Biochemist: The target is coenzyme PQQ synthesis protein D (PqqD) from Sphingobacteriaceae.

Target sequence: MVNLQSILKRNDANFLASELGNETVIMDINTGDYLGLNEVSTDIWKMLQQPLAANDVVDNLLALYNVSRGECEKQTLAFLNQMLEQHMISISV

Starting antibody Fv, with VH and VL each numbered sequentially: VH: EVQLQESGAELVRPGTSVKMSCKAAGYNNFFDSMGWVKQRPGHGLEWIGDIDPTNGDTNYNEKFKGKATLTADTSSSTAYMQLSSLTSEDSALYYCARASFGLGGAFDYWGQGTLVTVSA VL: DIVMTQSPASLSASVGETVTITCRASENIDNGLTWYQQKQGKSPQLLVYNDNTPFEGVPSRFSGSGSGTQFSLKINSLQPEDFGSYYCQHRYDDPTTFGTGTKLEIK

Folding the sequences together gives this model.
């Protein structure tokens, strides 16, 4: 379960990503399943090119989007937990 | 382009319940939620609540708790609203609308509305 | 709840005129005000978000301004298709609320 102190990193070895405009399509190499990321989730995916704490993801999103911190935290944690469940990211150390 | 298709008009009796649907096509659901808005002549627009169609998380206007129940079917990208214990004050046009995080939570796409008429 | 009061409640104007619709919040909502247009018999449509950012495809004659408790939507060189109702909305605090509405009629 991701919390705001969790440090996240991408599992790039198992996924292929392709950008189309401000959006991203990611394919799981092992299953052939793929996932579309909209502009906001693409921003997060790009932020995670290096390991990053969930709270730092939230801080970066608040600099880009005009939403409350509470709403940003809720939706960011929900997204990150879904990505963790699909093995697209992992919690570092 | 995102399209929201709502279910058809309902004519119902007081004291009963009604369930309406909003099917989303052409969008992914990350950082977007489905809002529901009530419109009556002379009363403008009222926000009822939001639901995340991917996981079912809800947020209600306190005024509508106990009146409205929001659910979603994640496999079909369909959101539902049930209105209970209907009275004449529930006669209204009900919209679903996508709330977009990228637009500061603004409703960027709206369904065509479901007309509910409560008649004795 | 934050009450959003629009003025005027209705107005008539001629094609080519410039009109301004105002929205007042009962409390400071900082920024992030949204404007919608609802043409007769149609669903609302997003015009402006984040106070002054036009939504894609919205003509440049629409502009939003303001902050805090006072916000305006300006329509330059009014066109026949601008007839309808206009609503502001805040999402600063729960519940999000809409303005009381302004009905714009074209003479």
């Amino acid at each position: 379960m991701v919390n705001l102190q969790s440090i996240l990193k991408r599992n790039d070895a198992n996924f292929l990503a392709s950008e189309l405009g401000n959006e991203t399509v990611i394919m799981d190499i092992n299953t052939g399943d793929y996932l579309g990321l909209n502009e906001v989730s693409t921003d997060i995916w790009k932020m995670l090119q290096q390991p990053l704490a969930a709270n730092d993801v939230v801080d970066n999103l608040l600099a880009l989007y005009n939403v409350s911190r509470g709403e940003c935290e809720k939706q960011t944690l929900a997204f990150l937990n879904q990505m963790l469940e699909q093995h697209m990211i992992s919690i570092s150390v | 382009e995102v399209q929201l298709q709502e279910s058809g008009a309902e004519l119902v009796r007081p004291g009963t319940s009604v369930k309406m649907s909003c099917k989303a096509a052409g969008y992914n659901n990350f950082f977007d939620s489905m809002g529901w808005v009530k419109q009556r002549p002379g009363h403008g627009l009222e926000w009822i609540g939001d639901i995340d169609p991917t996981n079912g998380d809800t947020n209600y206007n306190e005024k509508f708790k106990g009146k409205a129940t929001l659910t979603a079917d994640t496999s079909s990208s369909t959101a539902y609203m049930q209105l209970s214990s209907l009275t004449s004050e529930d006669s209204a046009l009900y919209y679903c609308a996508r709330a977009s995080f990228g637009l500061g939570g603004a409703f960027d796409y709206w369904g065509q509305g479901t007309l509910v008429t409560v008649s004795a | 709840d934050i009450v959003m009061t629009q003025s005027p409640a209705s107005l008539s104007a001629s094609v080519g005129e410039t009109v301004t619709i105002t929205c007042r919040a009962s409390e400071n909502i900082d920024n992030g005000l949204t404007w919608y247009q609802q043409k007769q018999g149609k669903s609302p449509q997003l015009l402006v978000y984040n106070d002054n950012t036009p939504f894609e495809g919205v003509p440049s004659r629409f502009s939003g301004s303001g902050s805090g408790t006072q916000f305006s939507l300006k329509i330059n060189s009014l066109q026949p298709e601008d007839f309808g109702s206009y609503y502001c909305q805040h999402r600063y605090d729960d519940p999000t609320t809409f303005g009381t509405g302004t009905k714009l009629e074209i003479k």

Structural biologist: Every structure we discuss, and every rise, fall or lack of change in affinity, is a computed estimate rather than a measurement.

Biochemist: What does VL Arg91Lys, in CDR-L3, do in the first round?

Structural biologist: Predicted affinity is essentially unchanged. The edit keeps the positive charge, and neither side chain makes a lasting contact with the target. The starting design remains the parent.

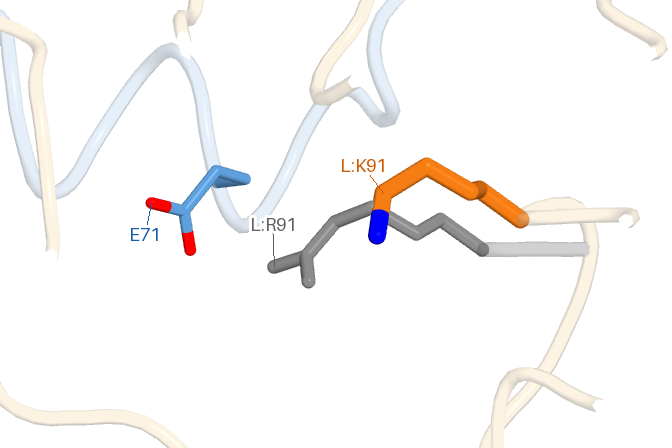
VL Arg91Lys near target Glu71, with the old side chain in gray, the new one in orange and the target in blue. These views use one predicted model apiece and draw its polar contacts as dashes; the description keeps to bonds found in a majority of the models.

Biochemist: And VH Phe107Leu, in CDR-H3?

Structural biologist: That is expected to be neutral too. Neither residue engages the target steadily. Elsewhere, VH Asn28 loses its hydrogen bond to the backbone of target Gly36, at no apparent cost.

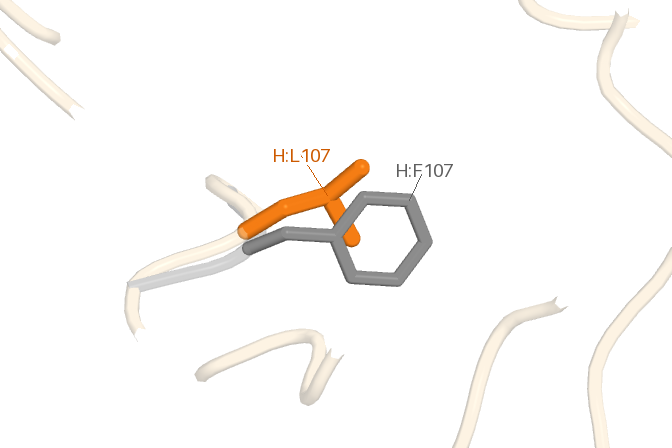
VH Phe107Leu, with no target residue close enough to show.

Biochemist: What about VH Asn28Tyr in CDR-H1 together with VL Asn50Glu in CDR-L2?

Structural biologist: Predicted affinity decreases sharply. In the parent, VH Asn28 hydrogen-bonds to the backbone of target Gly36 and rests against target Asn38, while VL Asn50 hydrogen-bonds to target Asn66. The edited antibody cannot be placed reliably on the target, so I can't describe its contacts or say which edit is responsible.

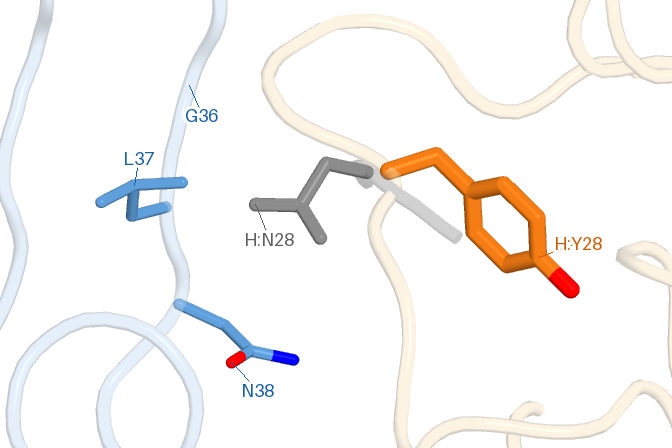
VH Asn28Tyr with target Gly36, Leu37 and Asn38.

Biochemist: How does VH Ser33Arg, in CDR-H1, fare?

Structural biologist: Predicted affinity increases, and this design becomes the parent. Serine has no steady partner, whereas the longer, positively charged arginine forms a salt bridge with Glu71 on a target helix. It also comes near the like charge of target Lys74, but the attraction presumably outweighs that repulsion.

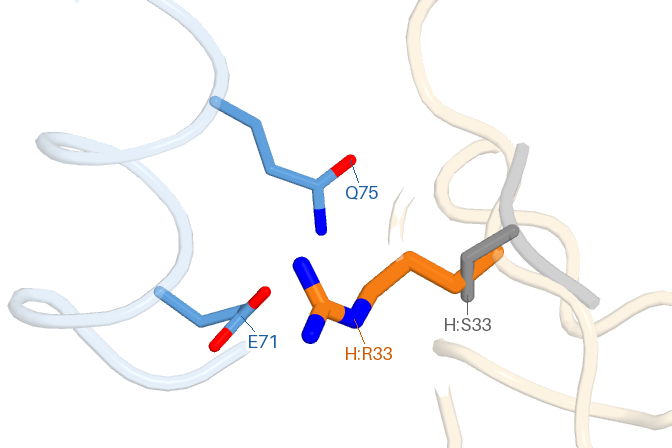
VH Ser33Arg beside target Glu71 and Gln75.

Biochemist: What happens with VH Phe101Leu, in CDR-H3?

Structural biologist: Predicted affinity stays about level, so the parent keeps phenylalanine. The ring lies against target Val40, Tyr65, Val67 and Cys72. Leucine retains the first three and trades Cys72 for Gln75. In this background, a smaller hydrophobic side chain seems adequate for that largely nonpolar patch.

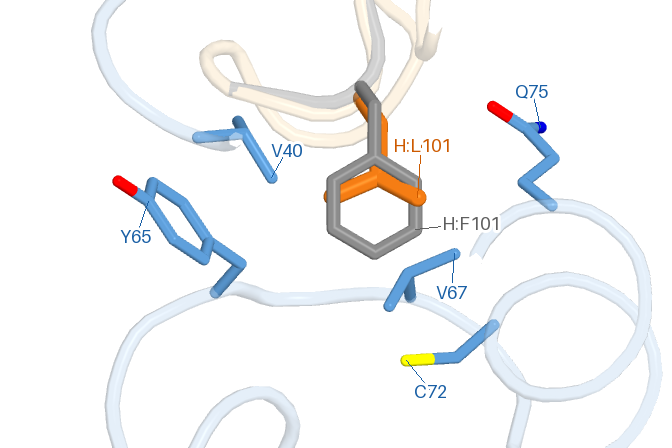
VH Phe101Leu among target Val40, Tyr65, Val67, Cys72 and Gln75.

Biochemist: The next round is VL Asn50Ile. What comes of it?

Structural biologist: It is expected to hurt. In this parent, VL Asn50 only grazes Asn66 in a target loop, and isoleucine makes fuller contact with it. A nonpolar group may be a poor neighbor for that amide, covering it without offering a hydrogen bond.

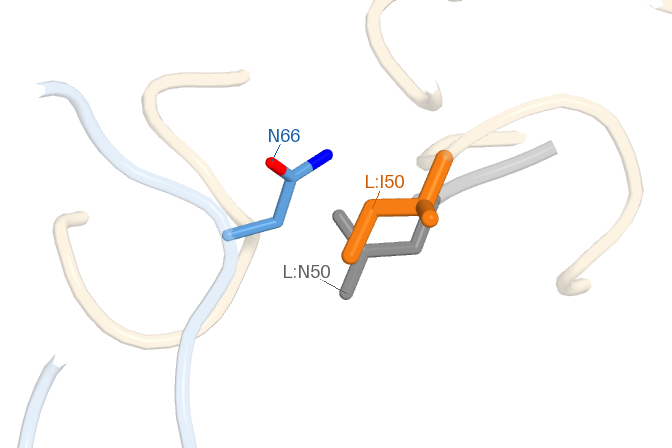
VL Asn50Ile next to target Asn66.

Biochemist: And VH Gly104Arg, in CDR-H3?

Structural biologist: Predicted affinity is much lower. Glycine just brushes target Asn66 and Val67. Arginine lies against both and hydrogen-bonds to Asn66, including backbone to backbone, while VH Phe101 gains contact with target Gln75. Those added contacts don't explain the loss. Perhaps the binder's loop needs glycine's small size or backbone freedom.

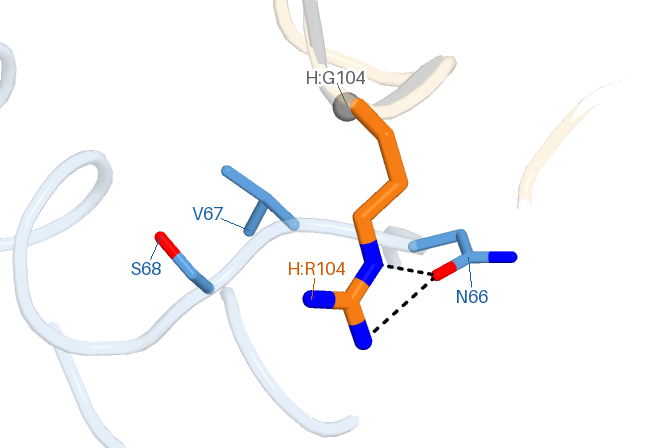
VH Gly104Arg near target Asn66, Val67 and Ser68, with the old binder overlaid on the new pose.

Biochemist: What about VH Gly102Ala, in the same loop?

Structural biologist: This edit is expected to help, and it joins VH Arg33 in the parent. Glycine only skims target Val40 and Tyr65, whereas alanine settles against Tyr65. VH Phe30 also gains contact with target Met83. The added methyl group plausibly fills a small space beside the tyrosine and may steady the loop.

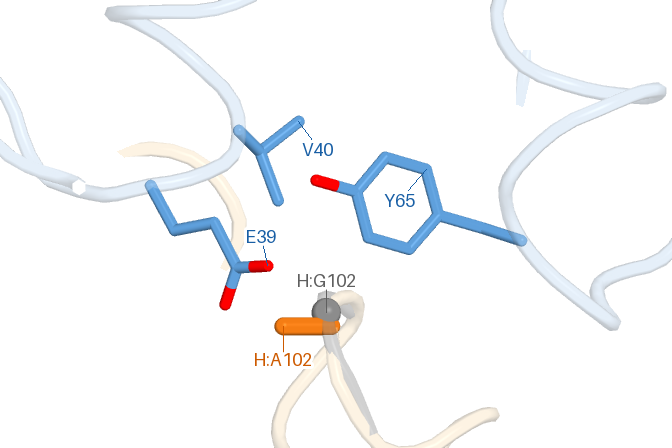
VH Gly102Ala with target Glu39, Val40 and Tyr65.

Biochemist: What does VH Ala102Asn do at that position?

Structural biologist: It brings a large decrease in predicted affinity, so alanine stays. Asparagine keeps the contact with target Tyr65 and adds a hydrogen bond to target Glu39. However, VH Arg33 loses its salt bridge to target Glu71, VH Asn28 its bond to target Gly36, and VH Asp57 its contact with target Lys74. I infer that accommodating the larger, polar side chain disturbs the wider interface.

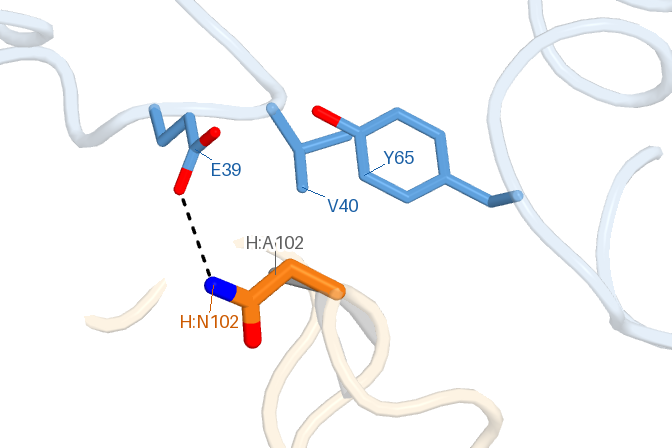
VH Ala102Asn with target Glu39, Val40 and Tyr65.

Biochemist: How does VH Phe101Leu do on the current parent?

Structural biologist: Here predicted affinity is lower. Leucine again exchanges target Cys72 for Gln75, and this time VH Asn28 also loses its hydrogen bond to target Gly36. Losing that bond was harmless earlier, so it is an incomplete explanation. With alanine next door, the loop may adapt less easily to leucine.

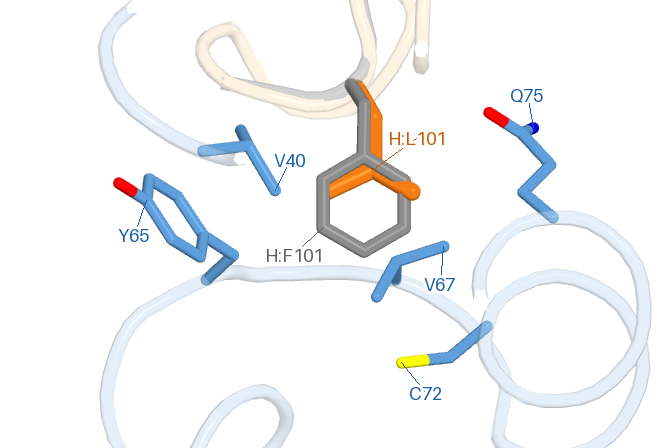
VH Phe101Leu surrounded by target Val40, Tyr65, Val67, Cys72 and Gln75.

Biochemist: And VH Tyr27Leu, in CDR-H1, combined with VH Phe101Ile?

Structural biologist: The pair is expected to hurt badly. In the parent, VH Tyr27 hydrogen-bonds to target Glu23 and touches target Gly36, while VH Phe101 occupies its hydrophobic patch. Both aromatic rings are removed, but the resulting complex is too uncertain to read contacts from, and neither edit can be blamed individually.

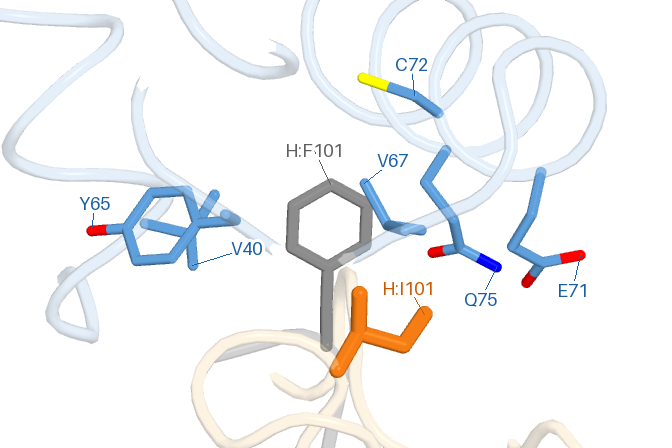
VH Phe101Ile with target Val40, Tyr65, Val67, Glu71, Cys72 and Gln75.

Biochemist: What is the outcome for VH Phe30Leu, in CDR-H1?

Structural biologist: Predicted affinity decreases. Phenylalanine spans target strand residues Leu35 and Leu37 and helix residues Ser41, Phe79, Gln82 and Met83. Leucine keeps only Leu37 and Phe79, along with the backbone hydrogen bond to target Asn38. VH Thr54 also loses its hydrogen bond to target Gln82. New contacts from VH Phe31 to target Leu61 and VL Asn50 to target Asn66 don't compensate. This broad surface seems to favor the larger ring.

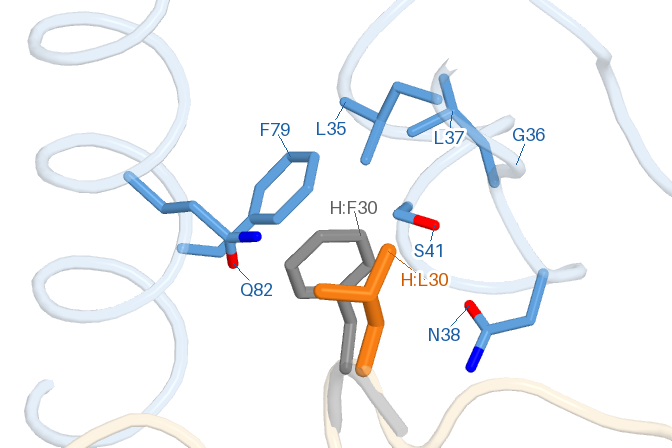
VH Phe30Leu with target residues including Leu35, Leu37, Asn38, Phe79 and Gln82.

Biochemist: How about VH Arg33Phe?

Structural biologist: Predicted affinity decreases steeply. Both side chains touch target Gln75, but phenylalanine cannot form the salt bridge with target Glu71. VL Asn31 also changes how it hydrogen-bonds to target Asn66, no longer using its backbone. Although the like-charge encounter with target Lys74 disappears, a rigid nonpolar ring probably suits this charged helix face poorly.

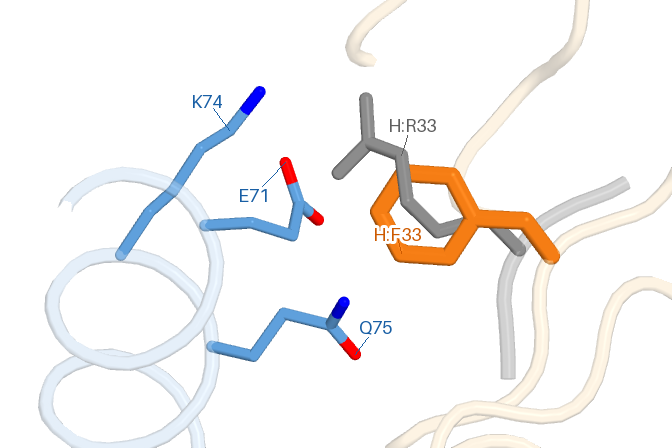
VH Arg33Phe beside target Glu71, Lys74 and Gln75.

Biochemist: What does VH Phe31Asp, in CDR-H1, do?

Structural biologist: Predicted affinity is far lower. Phenylalanine sits between two target helices, against Val40, Ser41, Ile44, Gln75, Thr76 and Phe79. Aspartate manages only a glancing contact with Gln75. VH Phe30 loses its backbone bond to target Asn38 and its contact with Met83, and VH Asn28 loses its bond to target Gly36, though VH Phe101 picks up target Gln75. A short, charged side chain likely leaves this mostly hydrophobic pocket unfilled and is costly to bury.

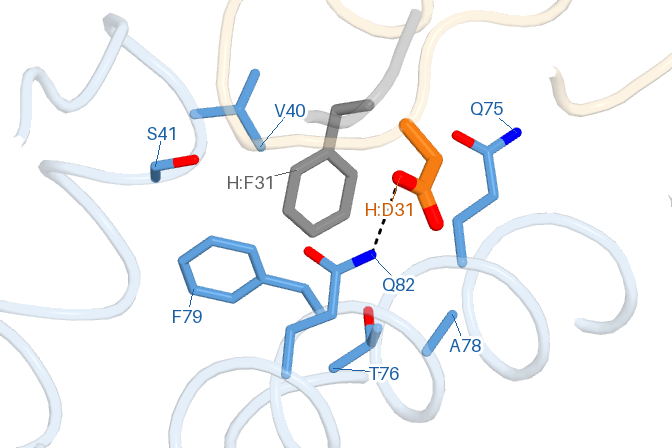
VH Phe31Asp with target residues including Val40, Ser41, Gln75, Thr76 and Phe79.

Biochemist: And the round pairing VH Phe31Leu with VH Gly105Leu, in CDR-H3?

Structural biologist: Predicted affinity is higher, and both edits enter the parent. VH Leu31 keeps the pocket contacts except target Thr76 and adds a backbone hydrogen bond to target Gln75. VH Leu105 reaches target Val67 and Glu71, where glycine had no steady contact. Further contacts form between VH Thr54 and target Gln82, VH Phe101 and target Gln75, and VL Asn50 and target Asn66. One leucine may preserve the pocket while the other extends the interface, but their contributions can't be separated.

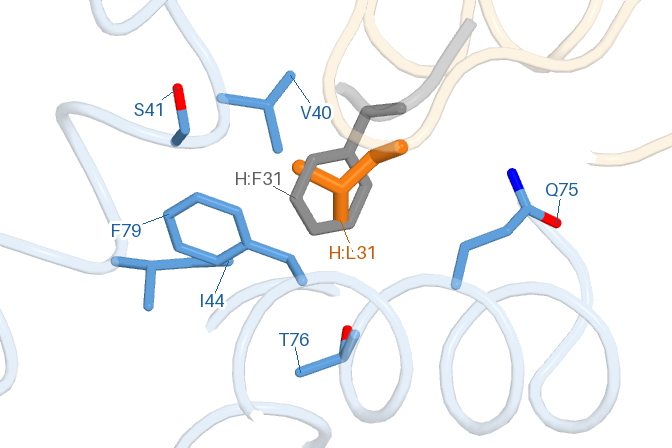
VH Phe31Leu among target Val40, Ser41, Ile44, Gln75, Thr76 and Phe79.

Biochemist: With those in place, what does VH Phe101Leu do?

Structural biologist: Now it is expected to hurt greatly. Leucine loses target Cys72 and gains nothing, since this parent's phenylalanine already reaches Gln75. VH Phe30 also loses contact with target Ser41, and VH Leu31 its backbone bond to target Gln75. The same edit has gone from neutral to harmful to very harmful, suggesting that the ring matters more as the surrounding fit tightens.

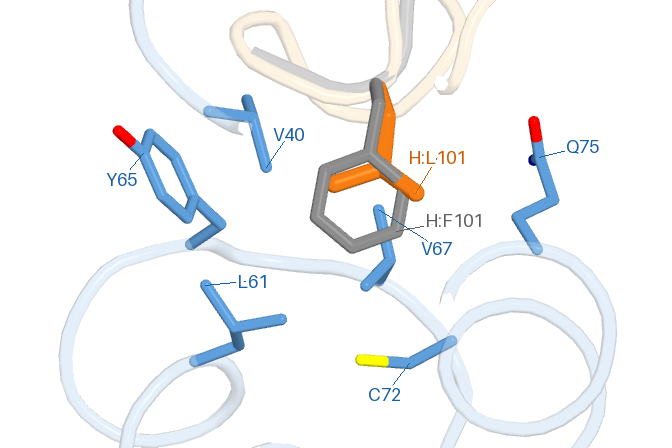
VH Phe101Leu with target Val40, Leu61, Tyr65, Val67, Cys72 and Gln75.

Biochemist: What about VL Asn31Thr, in CDR-L1?

Structural biologist: There is little change in predicted affinity, and the parent stands. Asparagine hydrogen-bonds to target Asn66 through its backbone, and threonine also makes a hydrogen bond to that residue. One small polar residue apparently substitutes for the other.

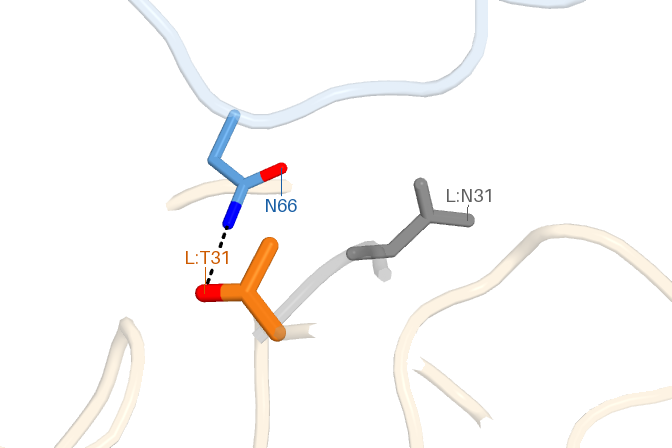
VL Asn31Thr beside target Asn66, with the old binder overlaid on the new pose.

Biochemist: How do VH Tyr27Phe and VH Leu31Ile fare together?

Structural biologist: Predicted affinity decreases substantially. Neither this parent's tyrosine nor the new phenylalanine at VH position 27 contacts the target steadily. VH Ile31 keeps target Val40 and Gln75, including the backbone bond, but loses Ser41, Ile44 and Phe79. VH Phe30 loses target Met83, while VH Asn28 gains target Asn38. Isoleucine branches closer to the backbone and may fill the pocket less well, though neither edit is tested alone.

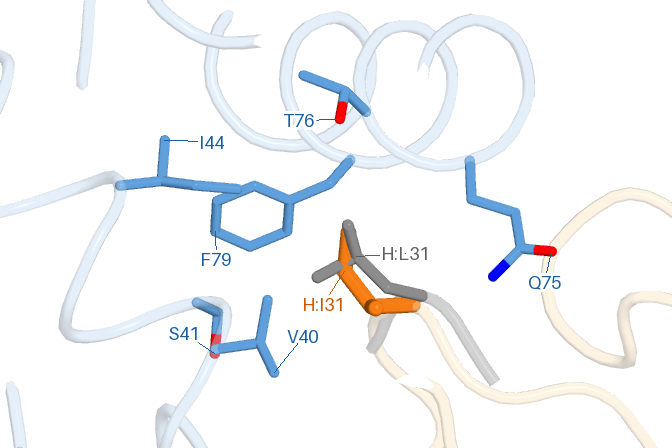
VH Leu31Ile among target Val40, Ser41, Ile44, Gln75, Thr76 and Phe79.

Biochemist: Which design is best overall?

Structural biologist: The one carrying VH Phe31Leu, Ser33Arg, Gly102Ala and Gly105Leu, with VL unchanged. Its predicted affinity is much higher than the starting design's, and its interface is modelled with confidence.

Its sequence is: VH: EVQLQESGAELVRPGTSVKMSCKAAGYNNFLDRMGWVKQRPGHGLEWIGDIDPTNGDTNYNEKFKGKATLTADTSSSTAYMQLSSLTSEDSALYYCARASFALGLAFDYWGQGTLVTVSA VL: DIVMTQSPASLSASVGETVTITCRASENIDNGLTWYQQKQGKSPQLLVYNDNTPFEGVPSRFSGSGSGTQFSLKINSLQPEDFGSYYCQHRYDDPTTFGTGTKLEIK

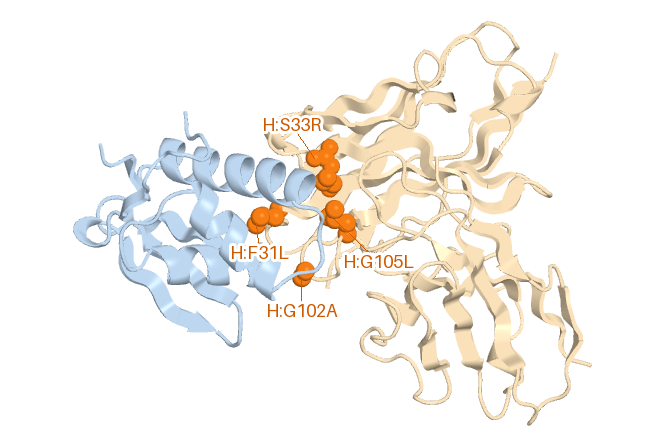
The whole final complex, with the target in pale blue, the binder in pale orange and the side chains that differ from the start as orange spheres.

Biochemist: So what does this target want from a binder?

Structural biologist: The predictions favor a closely fitted hydrophobic core from CDR-H1 and CDR-H3. In VH, that means phenylalanine at 30 across target Leu35, Leu37 and Phe79, leucine or phenylalanine at 31 between the helices, and phenylalanine at 101 against target Val40, Tyr65, Val67 and Cys72. They also favor a small alanine at VH 102, and leucine at VH 105 when paired with VH Leu31.

Around that core, they favor polar partners. Arginine is preferred at VH 33, although in the final model it lies against target Gln75 without its earlier salt bridge. There, VH Asp57 pairs with target Lys74, VH Asn59 hydrogen-bonds to target Glu71 and Lys74, and VH Thr54 to target Gln82. VH Asn28 bonds to the backbone of target Gly36, and VL Asn31 and Asn50 to target Asn66.

The predictions argue against replacing the rings at VH 30 or 101 with leucine, and against aspartate at VH 31, phenylalanine at VH 33, asparagine at VH 102, arginine at VH 104 and isoleucine at VL 50. Several of those add local contacts yet lower predicted affinity, so a new contact is favored only when it suits its partner and preserves the surrounding fit.